User: I want to learn what makes a binder better against one face of a target. The face is formed by stretches of helix and the loops beside them: a greasy strip of phenylalanine, valine, alanine and methionine, with lysines around it and one glutamate among them. The target is a SnoaL-like domain-containing protein from Williamsia, and the binder is a 75-residue minibinder.
Target sequence: MHAFRSAVESNKVDDIASLLDEKVTFNSPVAFKSFEGRETVAFVLQTAFETFEDFEYVRELDSPLDGYTGLVFRAKVDGLDIEGCDFIHETPDRLIDEFTVMLRPMKATQAFAEKMGAKLPKK
Starting binder: GYSIHLDIALFFAQRAVDLFRFYQRVARRLGPDSPEAREILRDFRDAMRRMDNFVREYLDDEEKEEVRRFLRERA
What holds them together at the outset?

Model: Nothing discussed here has been made or tested in a lab; the structures are computed and the effects on binding are predictions. In the model, helix 1 of the binder does most of the work. F11 packs on the target's V30, M106 and T109, and F12 on its Q110, A113 and E114. The side chains of D7 and H5 hydrogen-bond to the target's backbone, D7 at F32 and K33, H5 at G117. On helix 2, R50 forms a salt bridge with the target's E114, while F54 and Y58 cover G117, A118 and K122. Y2, D60 and E63 meet lysines at the edges.

User: Let's change this design step by step. Each mutant is built on the best design so far, the baseline, which is replaced only by a mutant predicted to beat it. First, I8→Q on helix 1 with E57→S on helix 2. Tighter or looser binding?

Model: Much looser, by prediction. In the baseline, I8 lightly touches the target's V30, A113 and G117, and E57 grazes K122. The model can't place either new side chain dependably. A polar glutamine probably suits the greasy surroundings of position 8 poorly, but the two substitutions aren't separated.

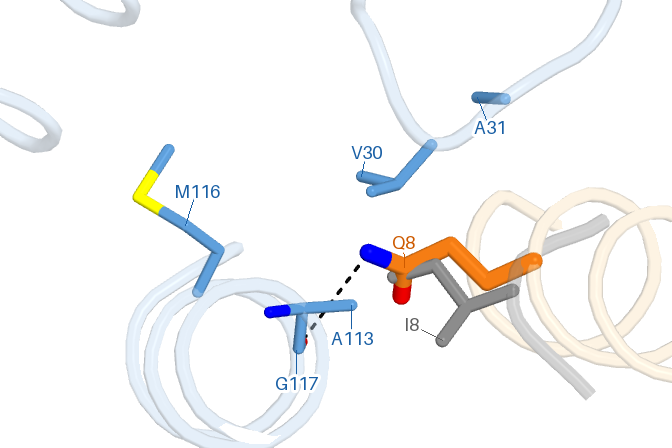
I8→Q beside the target's V30, A113 and G117, with the old side chain in gray, the new one in orange and the target in blue. The close-ups each come from a single predicted structure, whose polar contacts are dashed; the text goes by what most predictions agree on, which may be fewer bonds.

User: Next, I4→Y on helix 1, M51→N on helix 2 and E63→Y on helix 3. Is this mutant a stronger binder than the baseline?

Model: No, it is predicted to be weaker. Y4 keeps I4's packing on the target's F35 and adds L120, and N51 grazes Q110 just as M51 did. E63, however, had a salt bridge with the target's K123, and Y63 makes no lasting contact. Losing that charge pairing is a likely cost, though D7 also loses part of its hold on F32 and K33, and three changes came together.

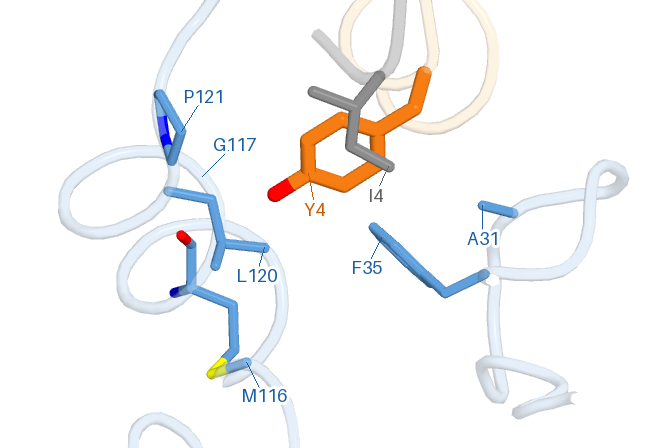
I4→Y near the target's F35, G117 and L120.

User: How does the D7→S mutant, changed only on helix 1, bind compared with the baseline?

Model: It is predicted to bind more weakly. D7 packs on the target's A31 and F32 and hydrogen-bonds to the backbone of F32 and K33. S7 keeps only the packing on A31, and Y2 lets go of K33 as well. Serine is shorter and uncharged, so it probably can't replace aspartate beside this lysine.

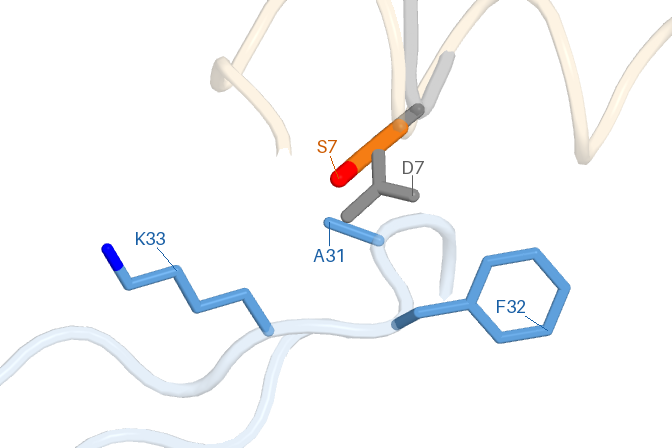
D7→S at the target's A31, F32 and K33.

User: Now Y2→K in the leading loop, R15→K on helix 1 and Y58→W on helix 2. Tighter or looser?

Model: Much looser, as predicted. Y2 packs on the target's K33, R15 packs on M106 and hydrogen-bonds to Q110, and Y58 packs on A118 and K122. None of the three replacements gets a reliable position. K2 would set a positive charge near K33, a plausible source of repulsion, but the share of each substitution is unknown.

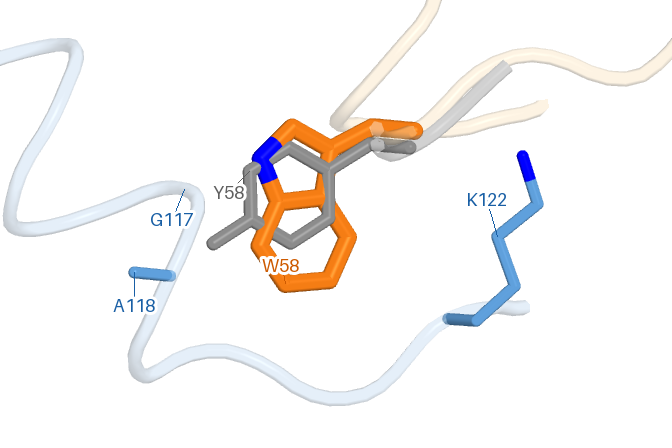
Y58→W near the target's G117, A118 and K122.

User: Take position 15 on helix 1 alone, R15→I. Is that mutant a stronger binder than the baseline?

Model: Yes, predicted stronger, so I15 joins the baseline. The arginine's hydrogen bond to the target's Q110 is gone, but I15 packs on both M106 and Q110. Nearby, L19 now reaches M106, and F11 shifts from M106 to Q110 and A113. A greasy side chain probably suits the methionine better than a charged one.

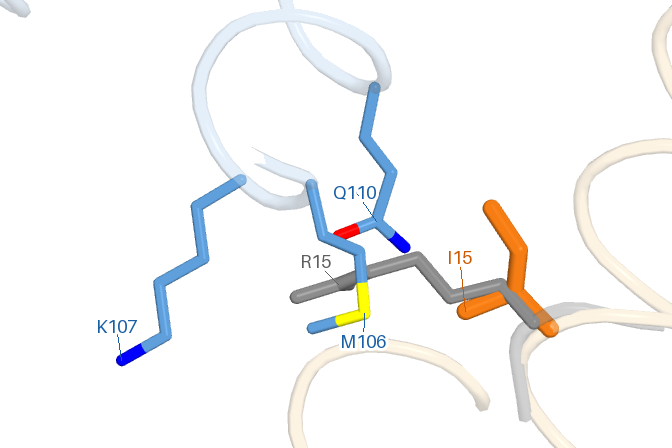
R15→I beside the target's M106, K107 and Q110.

User: With I15 in place, try I15→L together with R38→Q and R42→E on helix 2. How does this mutant bind compared with the baseline?

Model: More weakly, by prediction. L15 packs on the target's M106 and Q110 just as I15 did, and positions 38 and 42 touch nothing on the target before or after. D46 even gains a salt bridge with K107, while F11 loses Q110. These contacts don't account for the result, and it can't be pinned on the leucine.

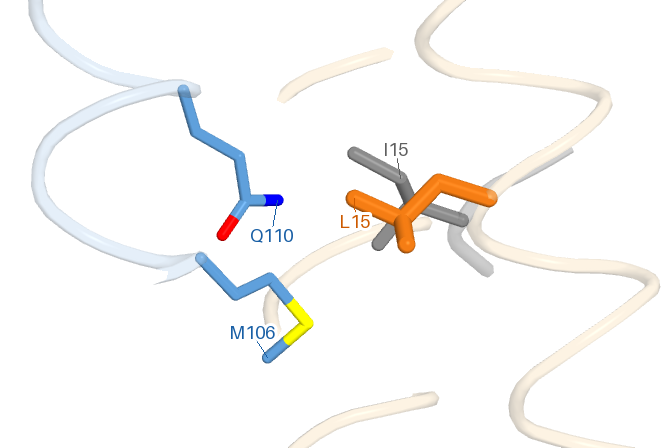
I15→L against the target's M106 and Q110.

User: Back to I15, then. Substitute F11→W on helix 1, with F44→Y and A47→N on helix 2. Tighter or looser?

Model: Tighter, the prediction says, and all three carry forward. W11 covers the same target residues as F11: V30, T109, Q110 and A113. N47 gains a hydrogen bond to Q110, where A47 only brushed it, and position 44 stays clear of the target. I15 loosens its grip on M106 and Q110, while D43 picks up M106. The larger aromatic and the new polar contact may both help, but the gain belongs to the set.

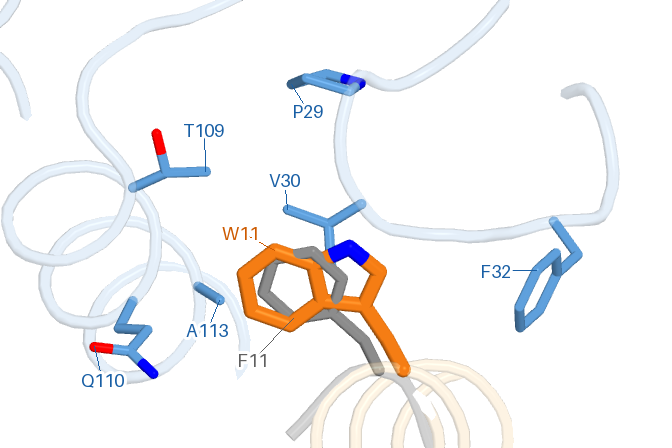
F11→W among the target's V30, T109, Q110 and A113.

User: From this baseline, three on helix 1: D7→M, W11→Y and I15→T. Is the mutant a stronger binder?

Model: No, it is predicted to be much weaker. M7 packs on the target's A31, K33 and F35 but has lost aspartate's hydrogen bonds to the backbone of F32 and K33. Y11 still packs on V30, T109 and A113, though no longer on Q110, and T15 brushes M106 and Q110 as I15 did. Methionine can't supply aspartate's charge or its hydrogen bonds, a likely part of the loss, but the three aren't separated.

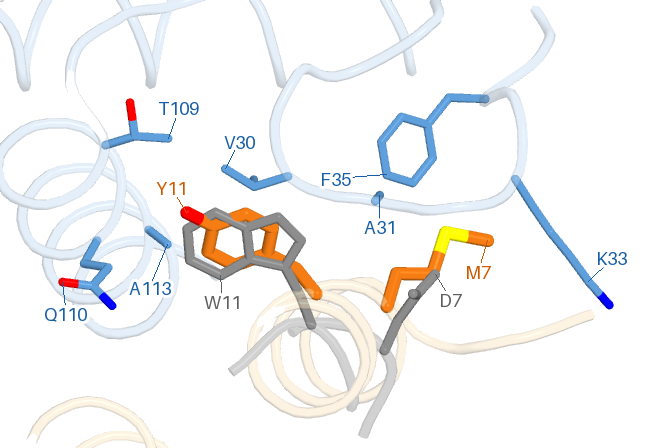
W11→Y and D7→M, with the target's V30, A31, K33, T109 and A113.

User: And R38→Q by itself, on helix 2? How does it bind compared with the baseline?

Model: About the same, by prediction, so the baseline keeps R38. Neither side chain touches the target, which fits a position that faces away from the interface.

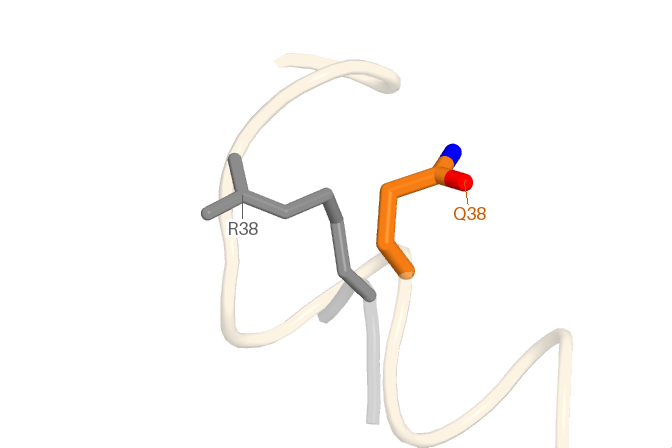
R38→Q, with no target residue close enough to be drawn.

User: Then a small trim on helix 1, I8→V alone. Tighter or looser?

Model: Much looser, according to the prediction. V8 still packs on the target's V30, as I8 does, but F12 loses its packing on A113 and E114. The smaller side chain may fill the space less well and leave its neighbour unsettled, though the contacts hardly explain so large a drop.

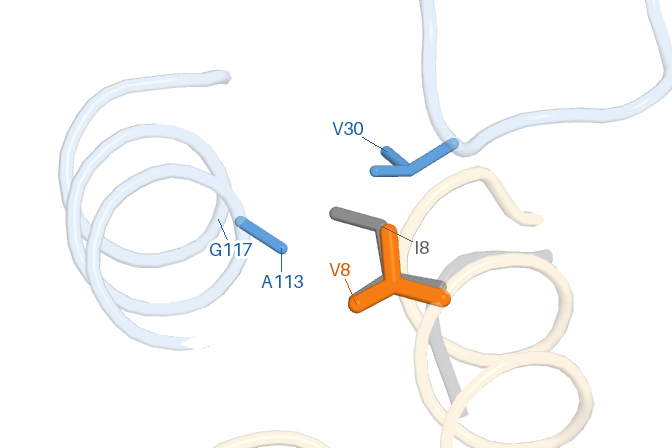
I8→V near the target's V30, A113 and G117.

User: Is the H5→Y mutant, also on helix 1, a stronger binder than the baseline?

Model: No, predicted much weaker. The side chain of H5 hydrogen-bonds to the target's backbone at G117 and packs on G117 and K122. Y5 has no trustworthy placement, so none of that can be counted on. Tyrosine is bulkier, and probably doesn't fit where histidine does.

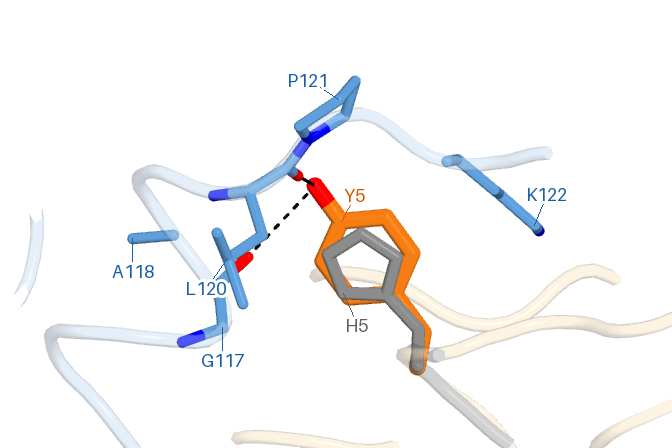
H5→Y by the target's G117, A118 and K122.

User: Consider D7→M on helix 1 with R50→H on helix 2. How does this mutant bind?

Model: Much more weakly than the baseline, by prediction. D7 holds the backbone of the target's F32 and K33, and R50 pairs with E114 while packing on Q110. The model is unsure where either replacement sits. Methionine gives up a charge that suits K33, and histidine is a less dependable partner for a glutamate than arginine; both may matter.

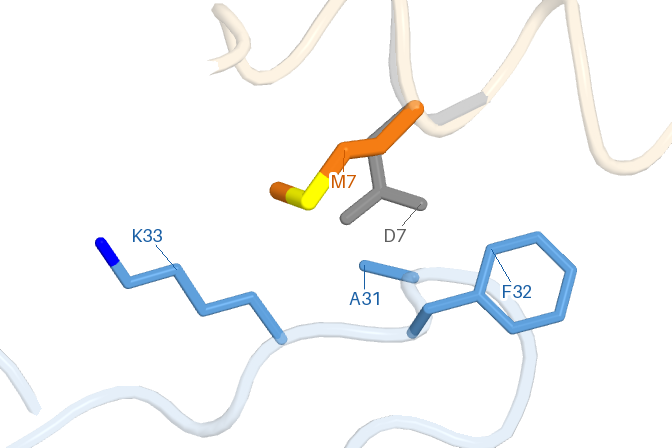
D7→M laid onto the earlier design's pose, near the target's A31, F32 and K33.

User: Perhaps keep the charge: D7→E on helix 1, with Y2→E in the loop and Y58→H on helix 2. Tighter or looser?

Model: Predicted much looser. E7 keeps the hydrogen bonds to the target's F32 and K33 backbone and packs on A31 and K33, but no longer on F32. E2 only skims K33, where Y2 packs, and H58 still packs on A118. So negative charge near K33 isn't enough by itself; the longer glutamate may fit less snugly, though the contacts leave much of the drop unexplained.

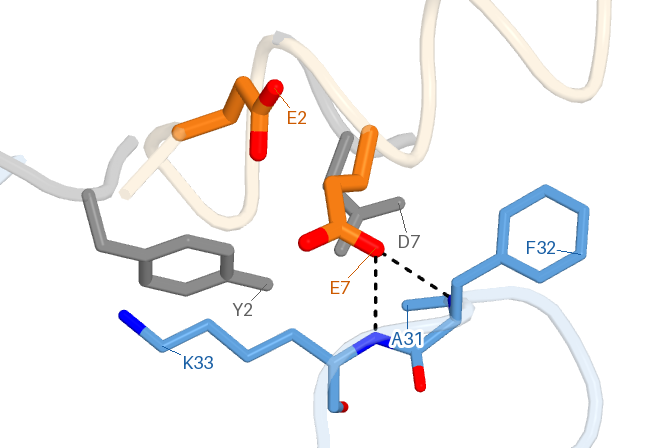
D7→E and Y2→E around the target's A31, F32 and K33.

User: Now two neighbours on helix 1, L10→F and F12→A. Is this mutant a stronger binder?

Model: No, it is predicted to be far weaker. L10 merely brushes the target's F32, whereas F12 packs on Q110, A113 and E114. Neither new side chain is placed with confidence. Alanine is too small to cover what phenylalanine covers, a likely cause, though L10→F may contribute.

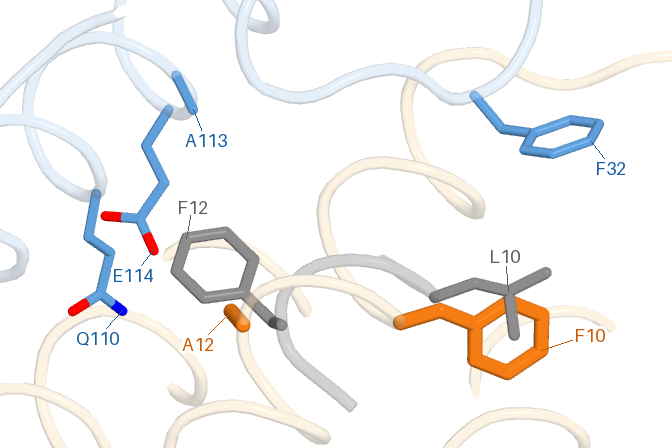
F12→A and L10→F, with the target's F32, Q110, A113 and E114.

User: Next, Y2→H in the loop, with D43→Q and F54→L on helix 2. How does it bind compared with the baseline?

Model: Much more weakly, the prediction says. D43 packs on the target's M106 and forms a salt bridge with K107; Q43 keeps neither. H2 barely meets K33, and L54 barely meets G117, where F54 packs. An uncharged glutamine can't pair with a lysine, which probably hurts, but all three positions lose contact at once.

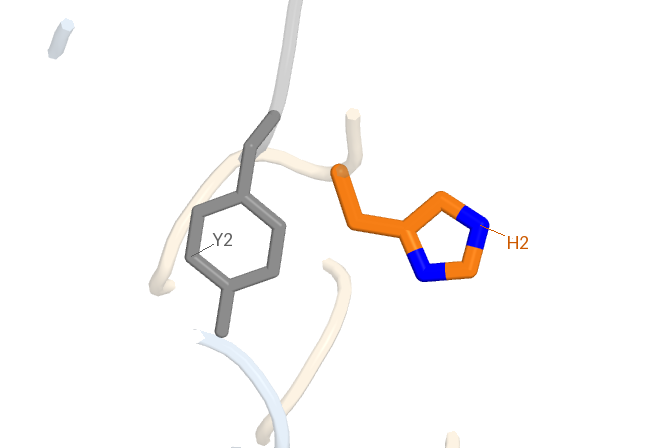
Y2→H, with the old binder laid onto the new pose and no target residue close enough to be drawn.

User: Try D7→S on helix 1 with R50→D on helix 2. Tighter or looser?

Model: Much looser, by prediction. The baseline's D7 grips the target's F32 and K33, and its R50 pairs with E114. Neither S7 nor D50 has a settled place in the model. D50 would bring a negative charge towards the negative E114, so repulsion is a reasonable inference, on top of whatever serine costs.

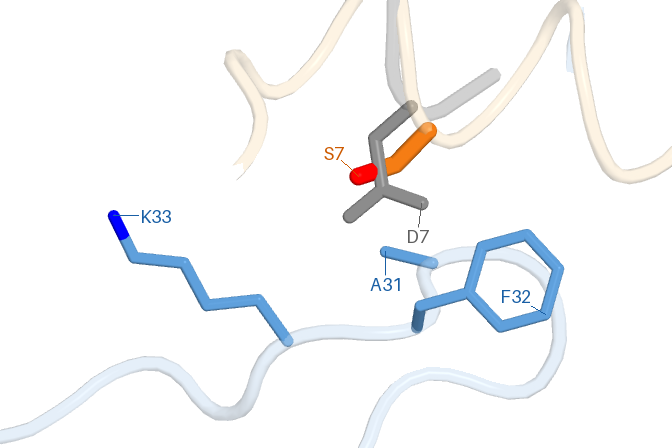
D7→S near the target's A31, F32 and K33.

User: Is the Y58→F mutant, a single change on helix 2, a stronger binder than the baseline?

Model: No, predicted equivalent, so Y58 stays. Both side chains pack on the target's A118, and the only listed loss is I4's contact with L120. The aromatic ring seems to matter here more than the hydroxyl.

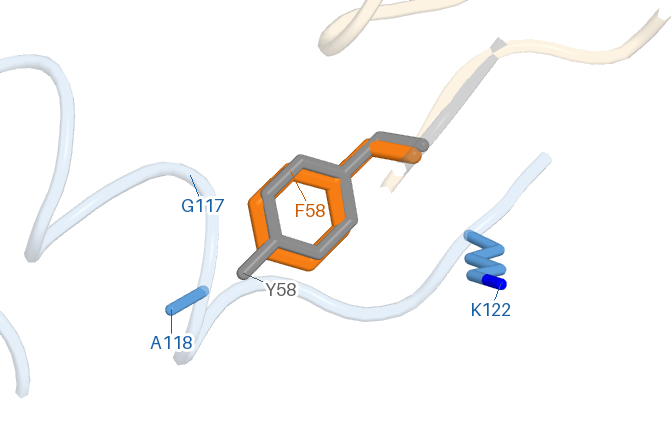
Y58→F beside the target's G117, A118 and K122.

User: Two on helix 2, then: D43→E and Y58→A. How does this mutant bind?

Model: It is predicted to bind much more weakly than the baseline. D43 contacts the target's M106 and K107, and Y58 packs on A118. The model settles on no position for E43 or A58. Alanine lacks the ring that covers A118, a likely loss; glutamate keeps the charge, so its part is unclear.

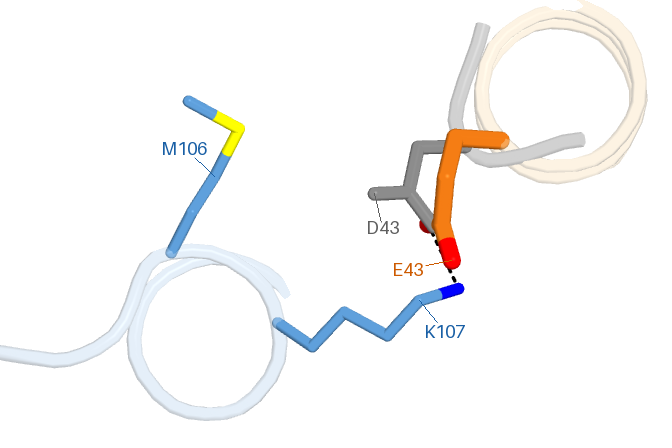
D43→E at the target's M106 and K107.

User: Return to I15→L on helix 1, this time with D33→G in the loop between helices 1 and 2. Tighter or looser?

Model: Tighter, by prediction, and both substitutions enter the baseline. L15 packs on the target's M106 and Q110, which I15 only grazes in this background. L10 and Q14 now pack on F32, and the side chain of W11 hydrogen-bonds to the backbone of P29, while I8 loses V30 and F12 loses E114. Position 33 touches nothing on the target. Leucine's better reach to M106 is a plausible reason, but the share of D33→G is unknown.

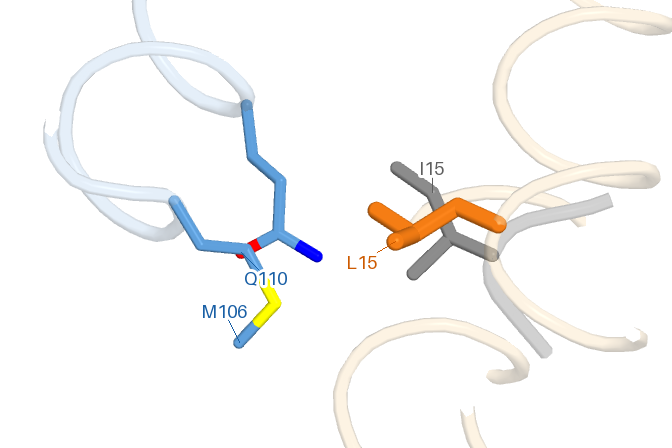
I15→L with the target's M106 and Q110.

User: Which design is best overall, and how does it differ from the start?

Model: It is this baseline, carrying F11→W, R15→L, D33→G, F44→Y and A47→N, and it is predicted to bind far more tightly than the starting design.
Final binder: GYSIHLDIALWFAQLAVDLFRFYQRVARRLGPGSPEAREILRDYRDNMRRMDNFVREYLDDEEKEEVRRFLRERA
The model is confident of its interface. D7, H5 and R50 keep their original bonds, W11 and L15 cover the middle of the site, and D43 and D46 both pair with the target's K107.

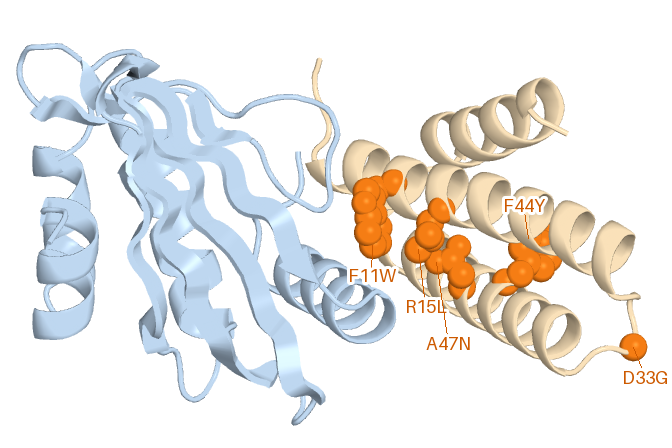
The whole complex, with the target in pale blue, the binder in pale orange and the side chains that differ from the start as orange spheres.

User: So what does this target want from a binder?

Model: The predictions favor a greasy helix 1 with a few exact polar contacts. At position 15, facing the target's M106 and Q110, they favor a greasy side chain over arginine. Isoleucine won alone; leucine lost in one set and won in another, so the choice between them depends on the company. A broad aromatic belongs at 11, where tryptophan came in with a winning set, and F12 is best kept. Position 8 wants its isoleucine, since even valine alone is costly.

Keep D7: serine alone weakens binding, and every set that replaced it, even with glutamate, did worse. Keep H5, which tyrosine can't replace. On helix 2, R50 suits the target's E114 and D43 suits K107, while N47 offers Q110 a hydrogen bond. Position 58 wants an aromatic ring, with phenylalanine as good as tyrosine. Y2, F54 and E63 also look worth keeping, though they were changed only in company, so that evidence is weaker.

Avoid placing acids by E114, removing the acids that meet the lysines, or shrinking the side chains that cover the greasy strip. Position 38, away from the target, tolerates change but offers little.